Biochemist: The target is a bacterial SDR family NAD(P)-dependent oxidoreductase, or possibly one domain of it.

Target sequence: MNNKLDGRVAPITGSGRGIGRATALELAEEGARMVVNDLDAGPAEAVVREIRDRGGEAVACVGGVTGI

Starting minibinder: DLEEELLRSLNIDPIIPHLDPDRPGIFILAVPPNMPVAEGIAVGRLFKKLVLRVAPNVDFIILDDDKGEYYYLKPGSSDGRFEPITLAEFRRIV

Folding the sequences together gives this model.
Amino acid sequence: MNNKLDGRVAPITGSGRGIGRATALELAEEGARMVVNDLDAGPAEAVVREIRDRGGEAVACVGGVTGI
Amino acid sequence: DLEEELLRSLNIDPIIPHLDPDRPGIFILAVPPNMPVAEGIAVGRLFKKLVLRVAPNVDFIILDDDKGEYYYLKPGSSDGRFEPITLAEFRRIV
């Protein structure tokens, strides 16, 4: 496990799905504490669980950030 | 005023509790599928104004997953320009 990002907090919008999810998993592997944002709670919480299952730190952040 | 209309469509309330004004961080704005990247960059400039009020030490990256493109906003940039970056440059920042 690489600790390049240890101690940093990294919020990612739309990170319950798509490349945002993949990026959240990658940054968590680098030691970042992830804020997994998604409009829907299900996807956000699933990614948080995946990160925590791999030994990372994450919290879910449910809510729309852009209205477009 | 178009800028004010776009700002009203932005909602950072879900993110605010996770921002730390005293710590460096990396904020990544993932552009939704089918949004033109120019529109995503405009949204990113407005989002920067909101976020920097709370967390002035945060790096900003725009991720366009439909096109595989990354854009970086340097800390302290006064003109709000996002510069295109390569994947290698993105991994160096992250």

Structural biologist: Every structure and binding outcome here is predicted, and none has been measured.

Biochemist: Which way does p.Ser9Leu/p.Leu63Phe/p.Asp65Arg in the binder shift predicted affinity?

Structural biologist: Downward, so the starting design remains the reference, our best so far. There, binder Ser9 shares a backbone hydrogen bond with target Gly67, Leu63 rests on target Ile19, and Asp65 hydrogen-bonds to that isoleucine's backbone. The mutant has no reliable pose. Added bulk or the reversed charge could be responsible.

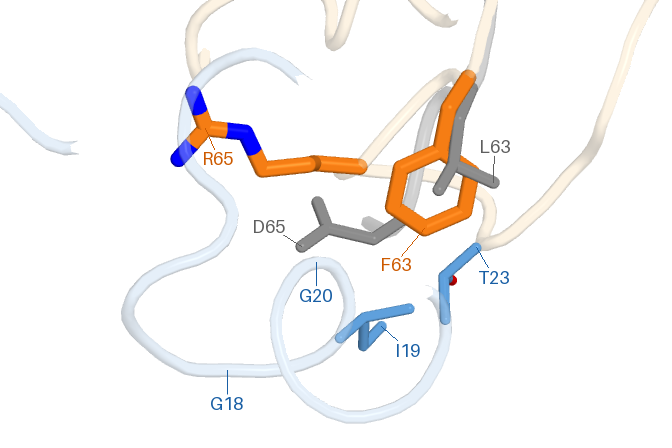
Binder mutations p.Leu63Phe/p.Asp65Arg near target Ile19 and Thr23, with old side chains gray, new ones orange and target residues blue. In every panel, a dashed line is a polar contact in that particular model; the text counts only contacts that most of the models share.

Biochemist: What does p.Asp65Glu do to binding?

Structural biologist: It leaves predicted binding about unchanged, and the reference stays. The longer acid gives up the hydrogen bond and only brushes target Gly14 and Ile19, so that bond seems dispensable.

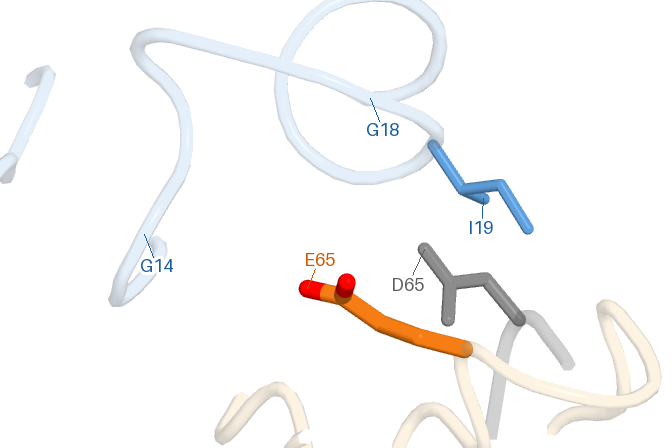
Mutation p.Asp65Glu beside target Gly14, Gly18 and Ile19.

Biochemist: Is p.Asp22Asn positive, negative or null for affinity?

Structural biologist: Null, by prediction, and it isn't kept. Neither side chain at this binder loop position makes lasting contact with the target, which probably explains why the charge matters little.

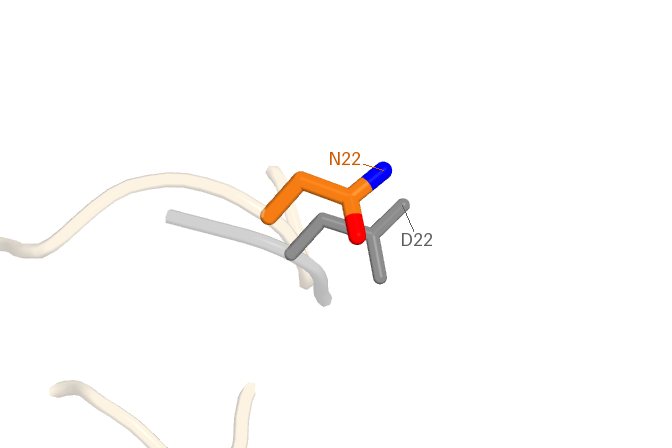
Mutation p.Asp22Asn, with no target residue close enough to draw.

Biochemist: Where does p.Leu10His/p.Asn11Val/p.Ile28Tyr take affinity?

Structural biologist: Far below the reference in the prediction, with no dependable pose. In the binder's first helix, Leu10 normally lies against target Thr66 and Asn11 shares a backbone hydrogen bond with target Val65. Binder Ile28, in the first strand, pairs its backbone with target Pro11 and Thr13 while contacting Ile12. This mutant can't separate the mutations' effects.

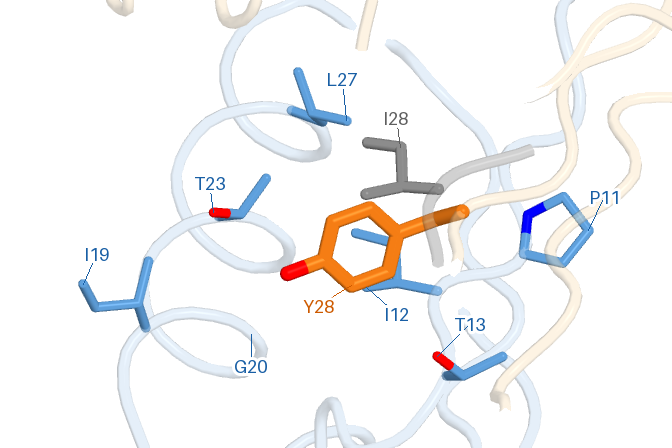
Mutation p.Ile28Tyr laid onto the reference pose, near target Pro11, Ile12, Thr13 and Leu27.

Biochemist: How does p.Ser9Tyr/p.Arg91His/p.Val94Trp affect binding?

Structural biologist: It impairs predicted binding and is dropped. In the reference, binder Ser9 bonds to target Gly67, Arg91 forms a salt bridge with target Glu26, and Val94 meets target Leu5 and Leu27. Histidine is a short, mostly neutral substitute for arginine, and the other new rings are bulky, but without a trustworthy pose the cause stays open.

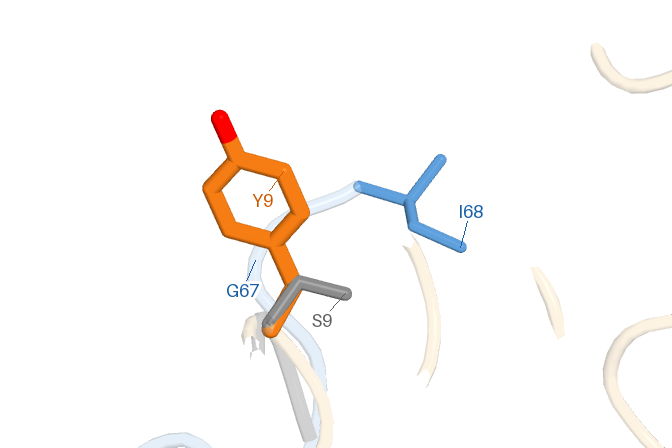
Mutation p.Ser9Tyr near target Gly67 and Ile68.

Biochemist: How would you rate p.Leu29Ala?

Structural biologist: Negative, most likely, so we keep leucine. It sits in the binder's first strand against target Thr13, and trimming it to a methyl group leaves no convincing pose. The leucine may support the interface, the binder's own fold, or both.

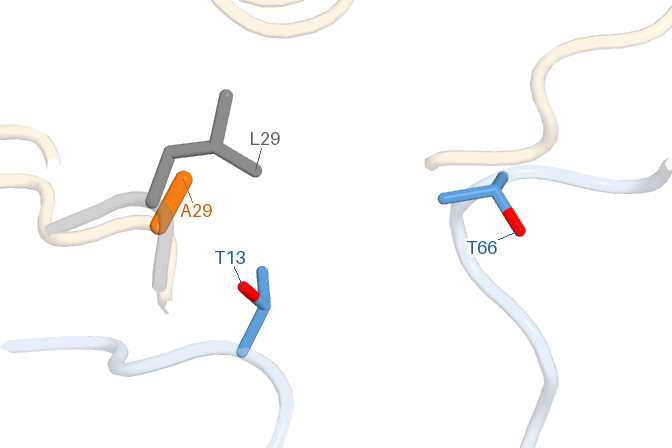
Mutation p.Leu29Ala near target Thr13 and Thr66.

Biochemist: Does p.His18Asn/p.Val94Glu move affinity up or down?

Structural biologist: Neither way in the prediction, and the reference stands. Binder Asn18 keeps histidine's contact with target Val35 but loses Cys61. At the binder's tail, Glu94 leaves target Leu5 and Leu27 and merely grazes Arg8, while binder Arg91 gains contact with target Glu30. Those hydrophobic contacts appear expendable in this combination.

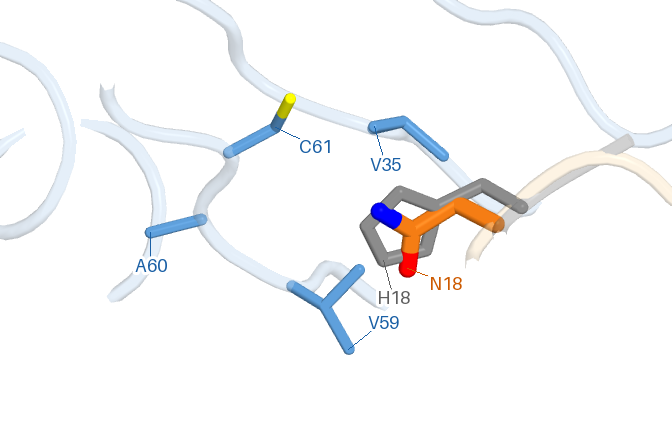
Mutation p.His18Asn beside target Val35, Val59 and Cys61.

Biochemist: What happens to binding with p.His18Leu/p.Phe27His?

Structural biologist: Predicted binding weakens, so both are discarded. The reference sets binder His18 against target Val35 and Cys61, and binder Phe27 against target Pro11. No clear pose emerges for the mutant. A more polar ring may suit that proline poorly, though Leu18 could also be responsible.

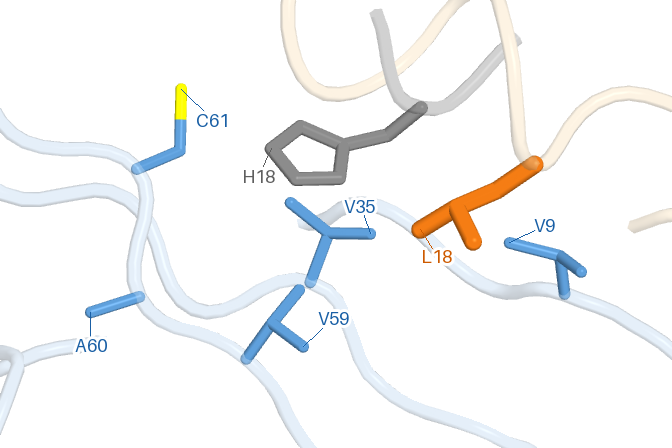
Mutation p.His18Leu near target Val35, Val59 and Cys61.

Biochemist: What is the rating for p.Ile28Tyr alone?

Structural biologist: Strongly negative in the prediction, again without a credible pose, so isoleucine stays. This mutation could account for the earlier triple mutant's large drop by itself. Isoleucine favors strands and fits against target Ile12, whereas a long, polar-tipped ring probably crowds that space and upsets the backbone pairing.

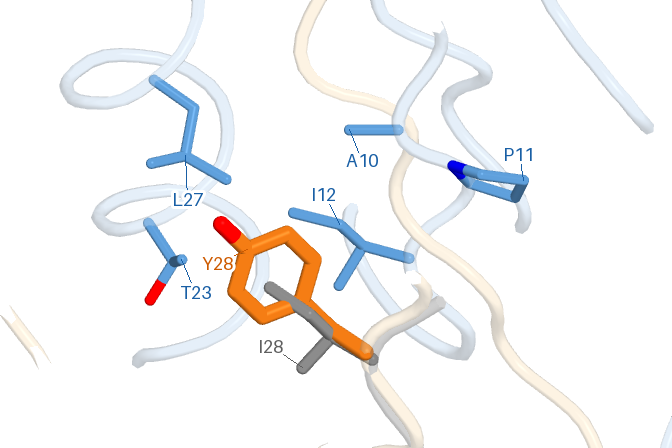
Mutation p.Ile28Tyr laid onto the reference pose, near target Ile12, Thr23 and Leu27.

Biochemist: In which direction does p.Ala30Val/p.Val43Ile shift affinity?

Structural biologist: Upward, by prediction, making this the new reference. Binder Val30 keeps its backbone hydrogen bond to target Thr13 and adds side-chain packing there. In the binder's second helix, Val43 only skimmed target Thr66, but Ile43 settles against target Ile68. Binder Val94 also gains a backbone bond to target Lys4, while Asp65 loses its bond to target Ile19. Slightly larger hydrophobic groups plausibly fill gaps, though neither mutation can claim the credit alone.

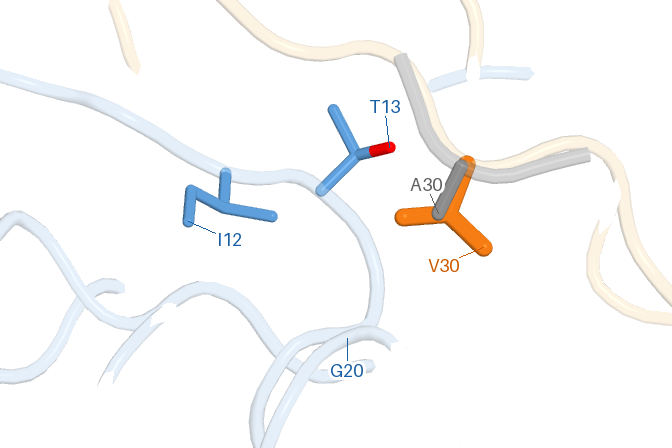
Mutation p.Ala30Val beside target Ile12, Thr13 and Gly20.

Biochemist: What does p.Phe27Ile/p.Arg91Gln do to binding?

Structural biologist: It impairs modelled binding and isn't adopted. Binder Phe27 spans target Pro11 and Thr13, whereas isoleucine reaches only the proline. Neutral Gln91 loses both the salt bridge to target Glu26 and the backbone bond to Lys4. Packing by binder Ile26, Val30 and Phe90 also thins, so either mutation may loosen the wider interface.

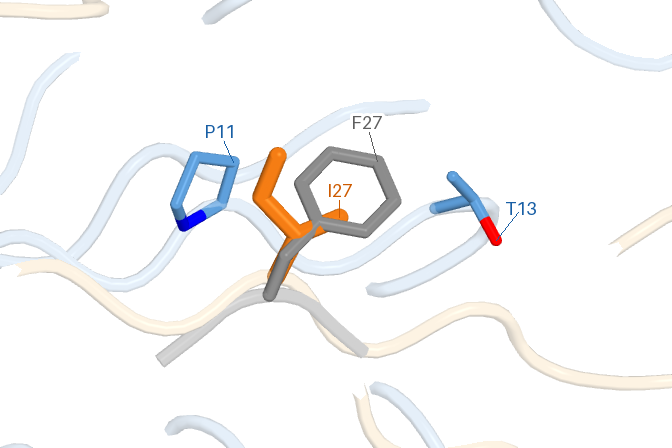
Mutation p.Phe27Ile beside target Pro11 and Thr13.

Biochemist: Positive, negative or null for p.Ser9Tyr/p.Ile28Leu/p.Leu63Phe?

Structural biologist: Very negative in the prediction, and the reference holds. Binder Ser9 now only skirts target Thr66 to Ile68, while Ile28 and Leu63 contact target Ile12 and Ile19, respectively. The mutant finds no reliable pose. Position 28 may be sensitive even to altered branching, but both aromatic mutations also appeared in earlier weakened mutants.

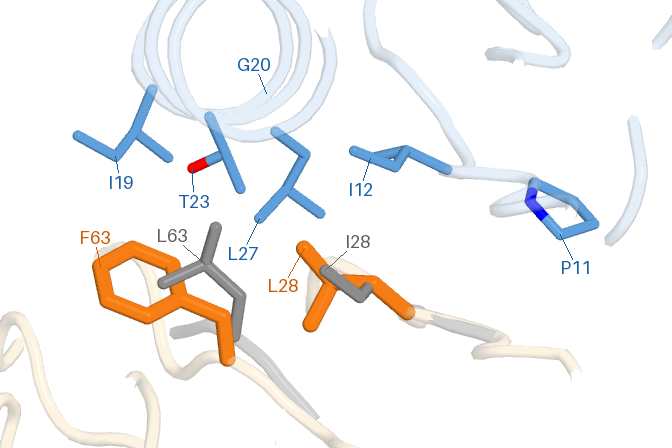
Mutations p.Ile28Leu/p.Leu63Phe near target Ile12, Ile19 and Thr23.

Biochemist: Which way does affinity go with p.Pro14Ala/p.Phe90Met?

Structural biologist: Predicted affinity drops, so neither is kept. Binder Pro14 lies on target Gly63 and Val65, while alanine hardly reaches Cys61. Binder Met90 retains target Leu27 but loses Thr23. Binder Asn11 and Ile15 also leave target Val65, despite new contacts elsewhere. Losing proline's rigidity or phenylalanine's broad face could explain the decline.

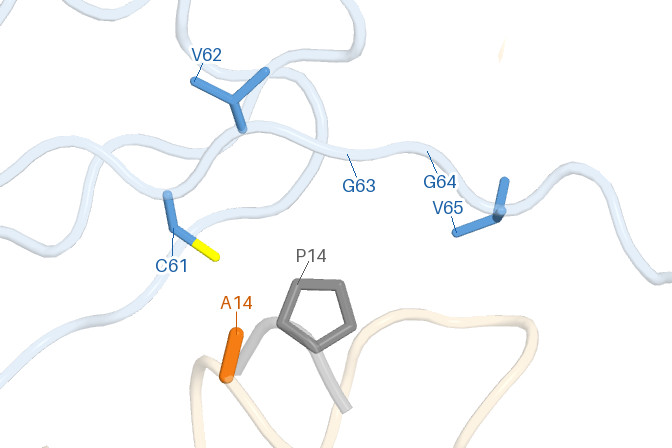
Mutation p.Pro14Ala beside the target stretch from Cys61 to Val65.

Biochemist: What is the effect of p.Asp65Tyr on binding?

Structural biologist: Predicted binding is about the same, and the reference stays. Aspartate contacts target Ile19, and the ring adds Gly18 without evident benefit. Along with the glutamate result, this suggests a tolerant binder position.

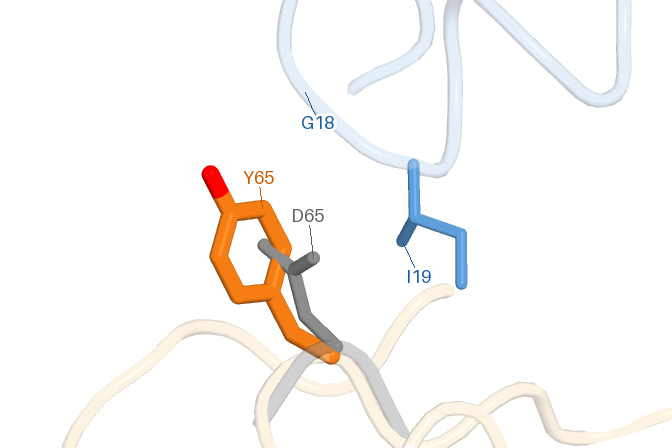
Mutation p.Asp65Tyr beside target Gly18 and Ile19.

Biochemist: How does p.Leu10Ile/p.Val30Ile/p.Leu63Ile rate?

Structural biologist: Null, most likely, so it isn't carried forward. Binder Ile30 keeps the backbone bond to target Thr13 and shifts its packing to Ile12, Ile19 and Gly20. However, binder Ile10 loses target Thr66, and Ile63 only brushes target Ile19 and Thr23. Gains and losses may cancel.

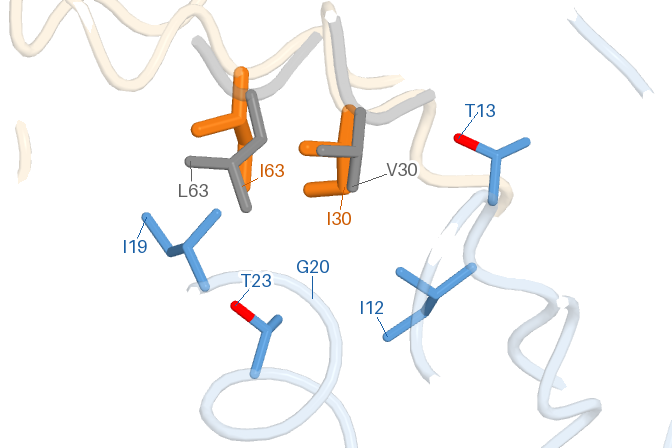
Mutations p.Val30Ile/p.Leu63Ile near target Ile12, Ile19, Gly20 and Thr23.

Biochemist: Where does p.Gly25Met/p.Ala38Ser/p.Phe47Tyr send affinity?

Structural biologist: Upward in the prediction, and this becomes the reference. Binder Gly25 scarcely meets target Val9, but methionine covers both Val9 and Pro11. Binder position 38 stays clear of the target, Tyr47 preserves phenylalanine's contact with target Val65, and Leu29 loses target Thr13. The new hydrophobic packing along the strand is a plausible cause, though it isn't isolated.

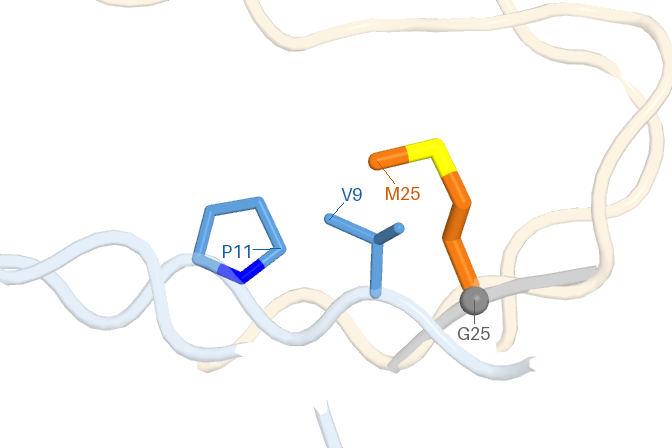
Mutation p.Gly25Met beside target Val9 and Pro11.

Biochemist: What does p.Leu19Tyr do to binding?

Structural biologist: It enhances predicted binding and joins the reference. Binder Leu19 has no steady target contact, and tyrosine only grazes target Val9, but the pose shifts. Binder Asn11 gains target Cys61, Ile15 trades target Val65 for Val9 and Val59, and Pro14 and His18 lose packing. The ring's own contact hardly explains the gain, which may come from the repositioning.

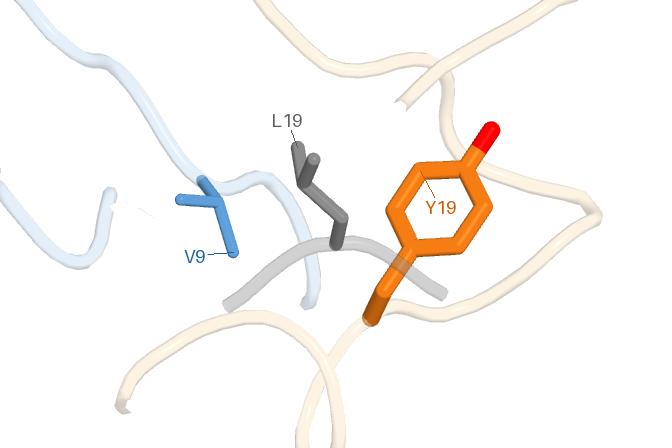
Mutation p.Leu19Tyr near target Val9, with the old binder laid onto the new pose.

Biochemist: How would you rate p.Ser9Ala/p.Pro17Lys/p.Asp65Glu?

Structural biologist: Positive, by prediction, and all three are kept. Binder Ser9 lightly touches target Cys61, whereas alanine nestles against target Val35, a good nonpolar match. Binder position 17 stays off the target, and Glu65 contacts target Ile19 as aspartate does. Binder Leu6 gains target Pro11, and Ile15 exchanges target Val9 for Glu57 and a backbone bond to Arg33. Since p.Asp65Glu alone was neutral in the starting design, alanine or the loop change may matter more.

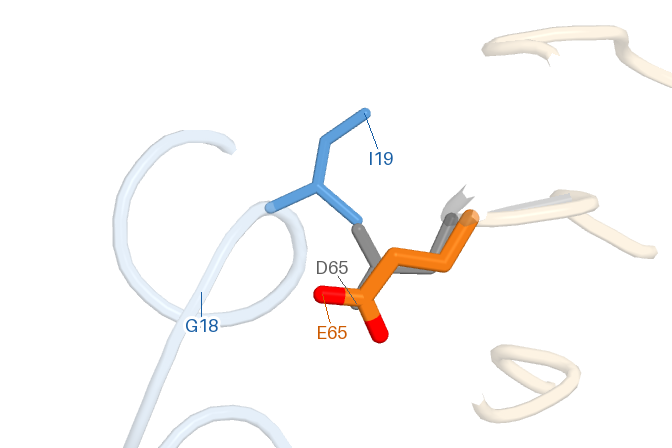
Mutation p.Asp65Glu beside target Gly18 and Ile19.

Biochemist: Which design is best overall?

Structural biologist: That one, with a confidently modelled interface and predicted binding far better than the start's. Its sequence is: DLEEELLRALNIDPIIKHYDPDRPMIFILVVPPNMPVSEGIAIGRLYKKLVLRVAPNVDFIILDEDKGEYYYLKPGSSDGRFEPITLAEFRRIV

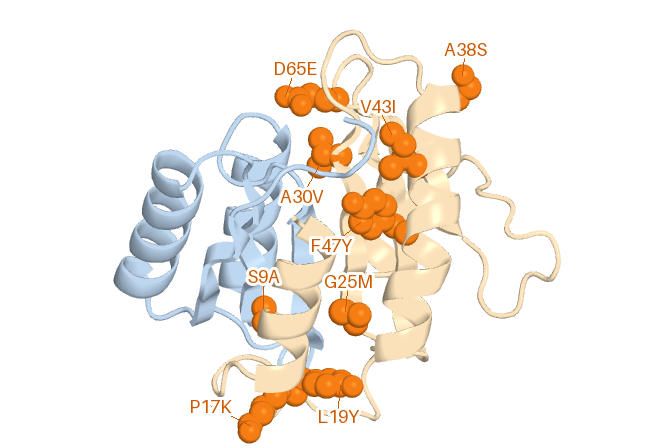
The final complex, with the target pale blue, the binder pale orange and side chains that differ from the start as orange spheres.

Biochemist: So what does this target want from a binder?

Structural biologist: The predictions favor a hydrophobic strand paired with target Val9 to Thr13. Binder Ile26, Ile28 and Val30 provide backbone hydrogen bonds, while Met25 and Phe27 cover target Pro11. Position 28 appears to need a compact, branched side chain, and position 29 more bulk than alanine.

Around that strand, the favored design puts binder Ile43 against target Ile68, Leu63 against target Ile19, and Tyr47 on target Val65 with hydrogen bonds to Thr66. A small Ala9 meets target Val35, and Tyr19 meets target Val9. Binder Arg91 and Asp59 supply opposite charges to target Glu26 and Arg8, respectively, while positions 22 and 65 look forgiving.

The clearest things to avoid are tyrosine at 28 and alanine at 29. Bulky residues at 9, phenylalanine at 63, and replacing Phe27 or Arg91 also accompany weaker predicted binding, though only in combination with other mutations.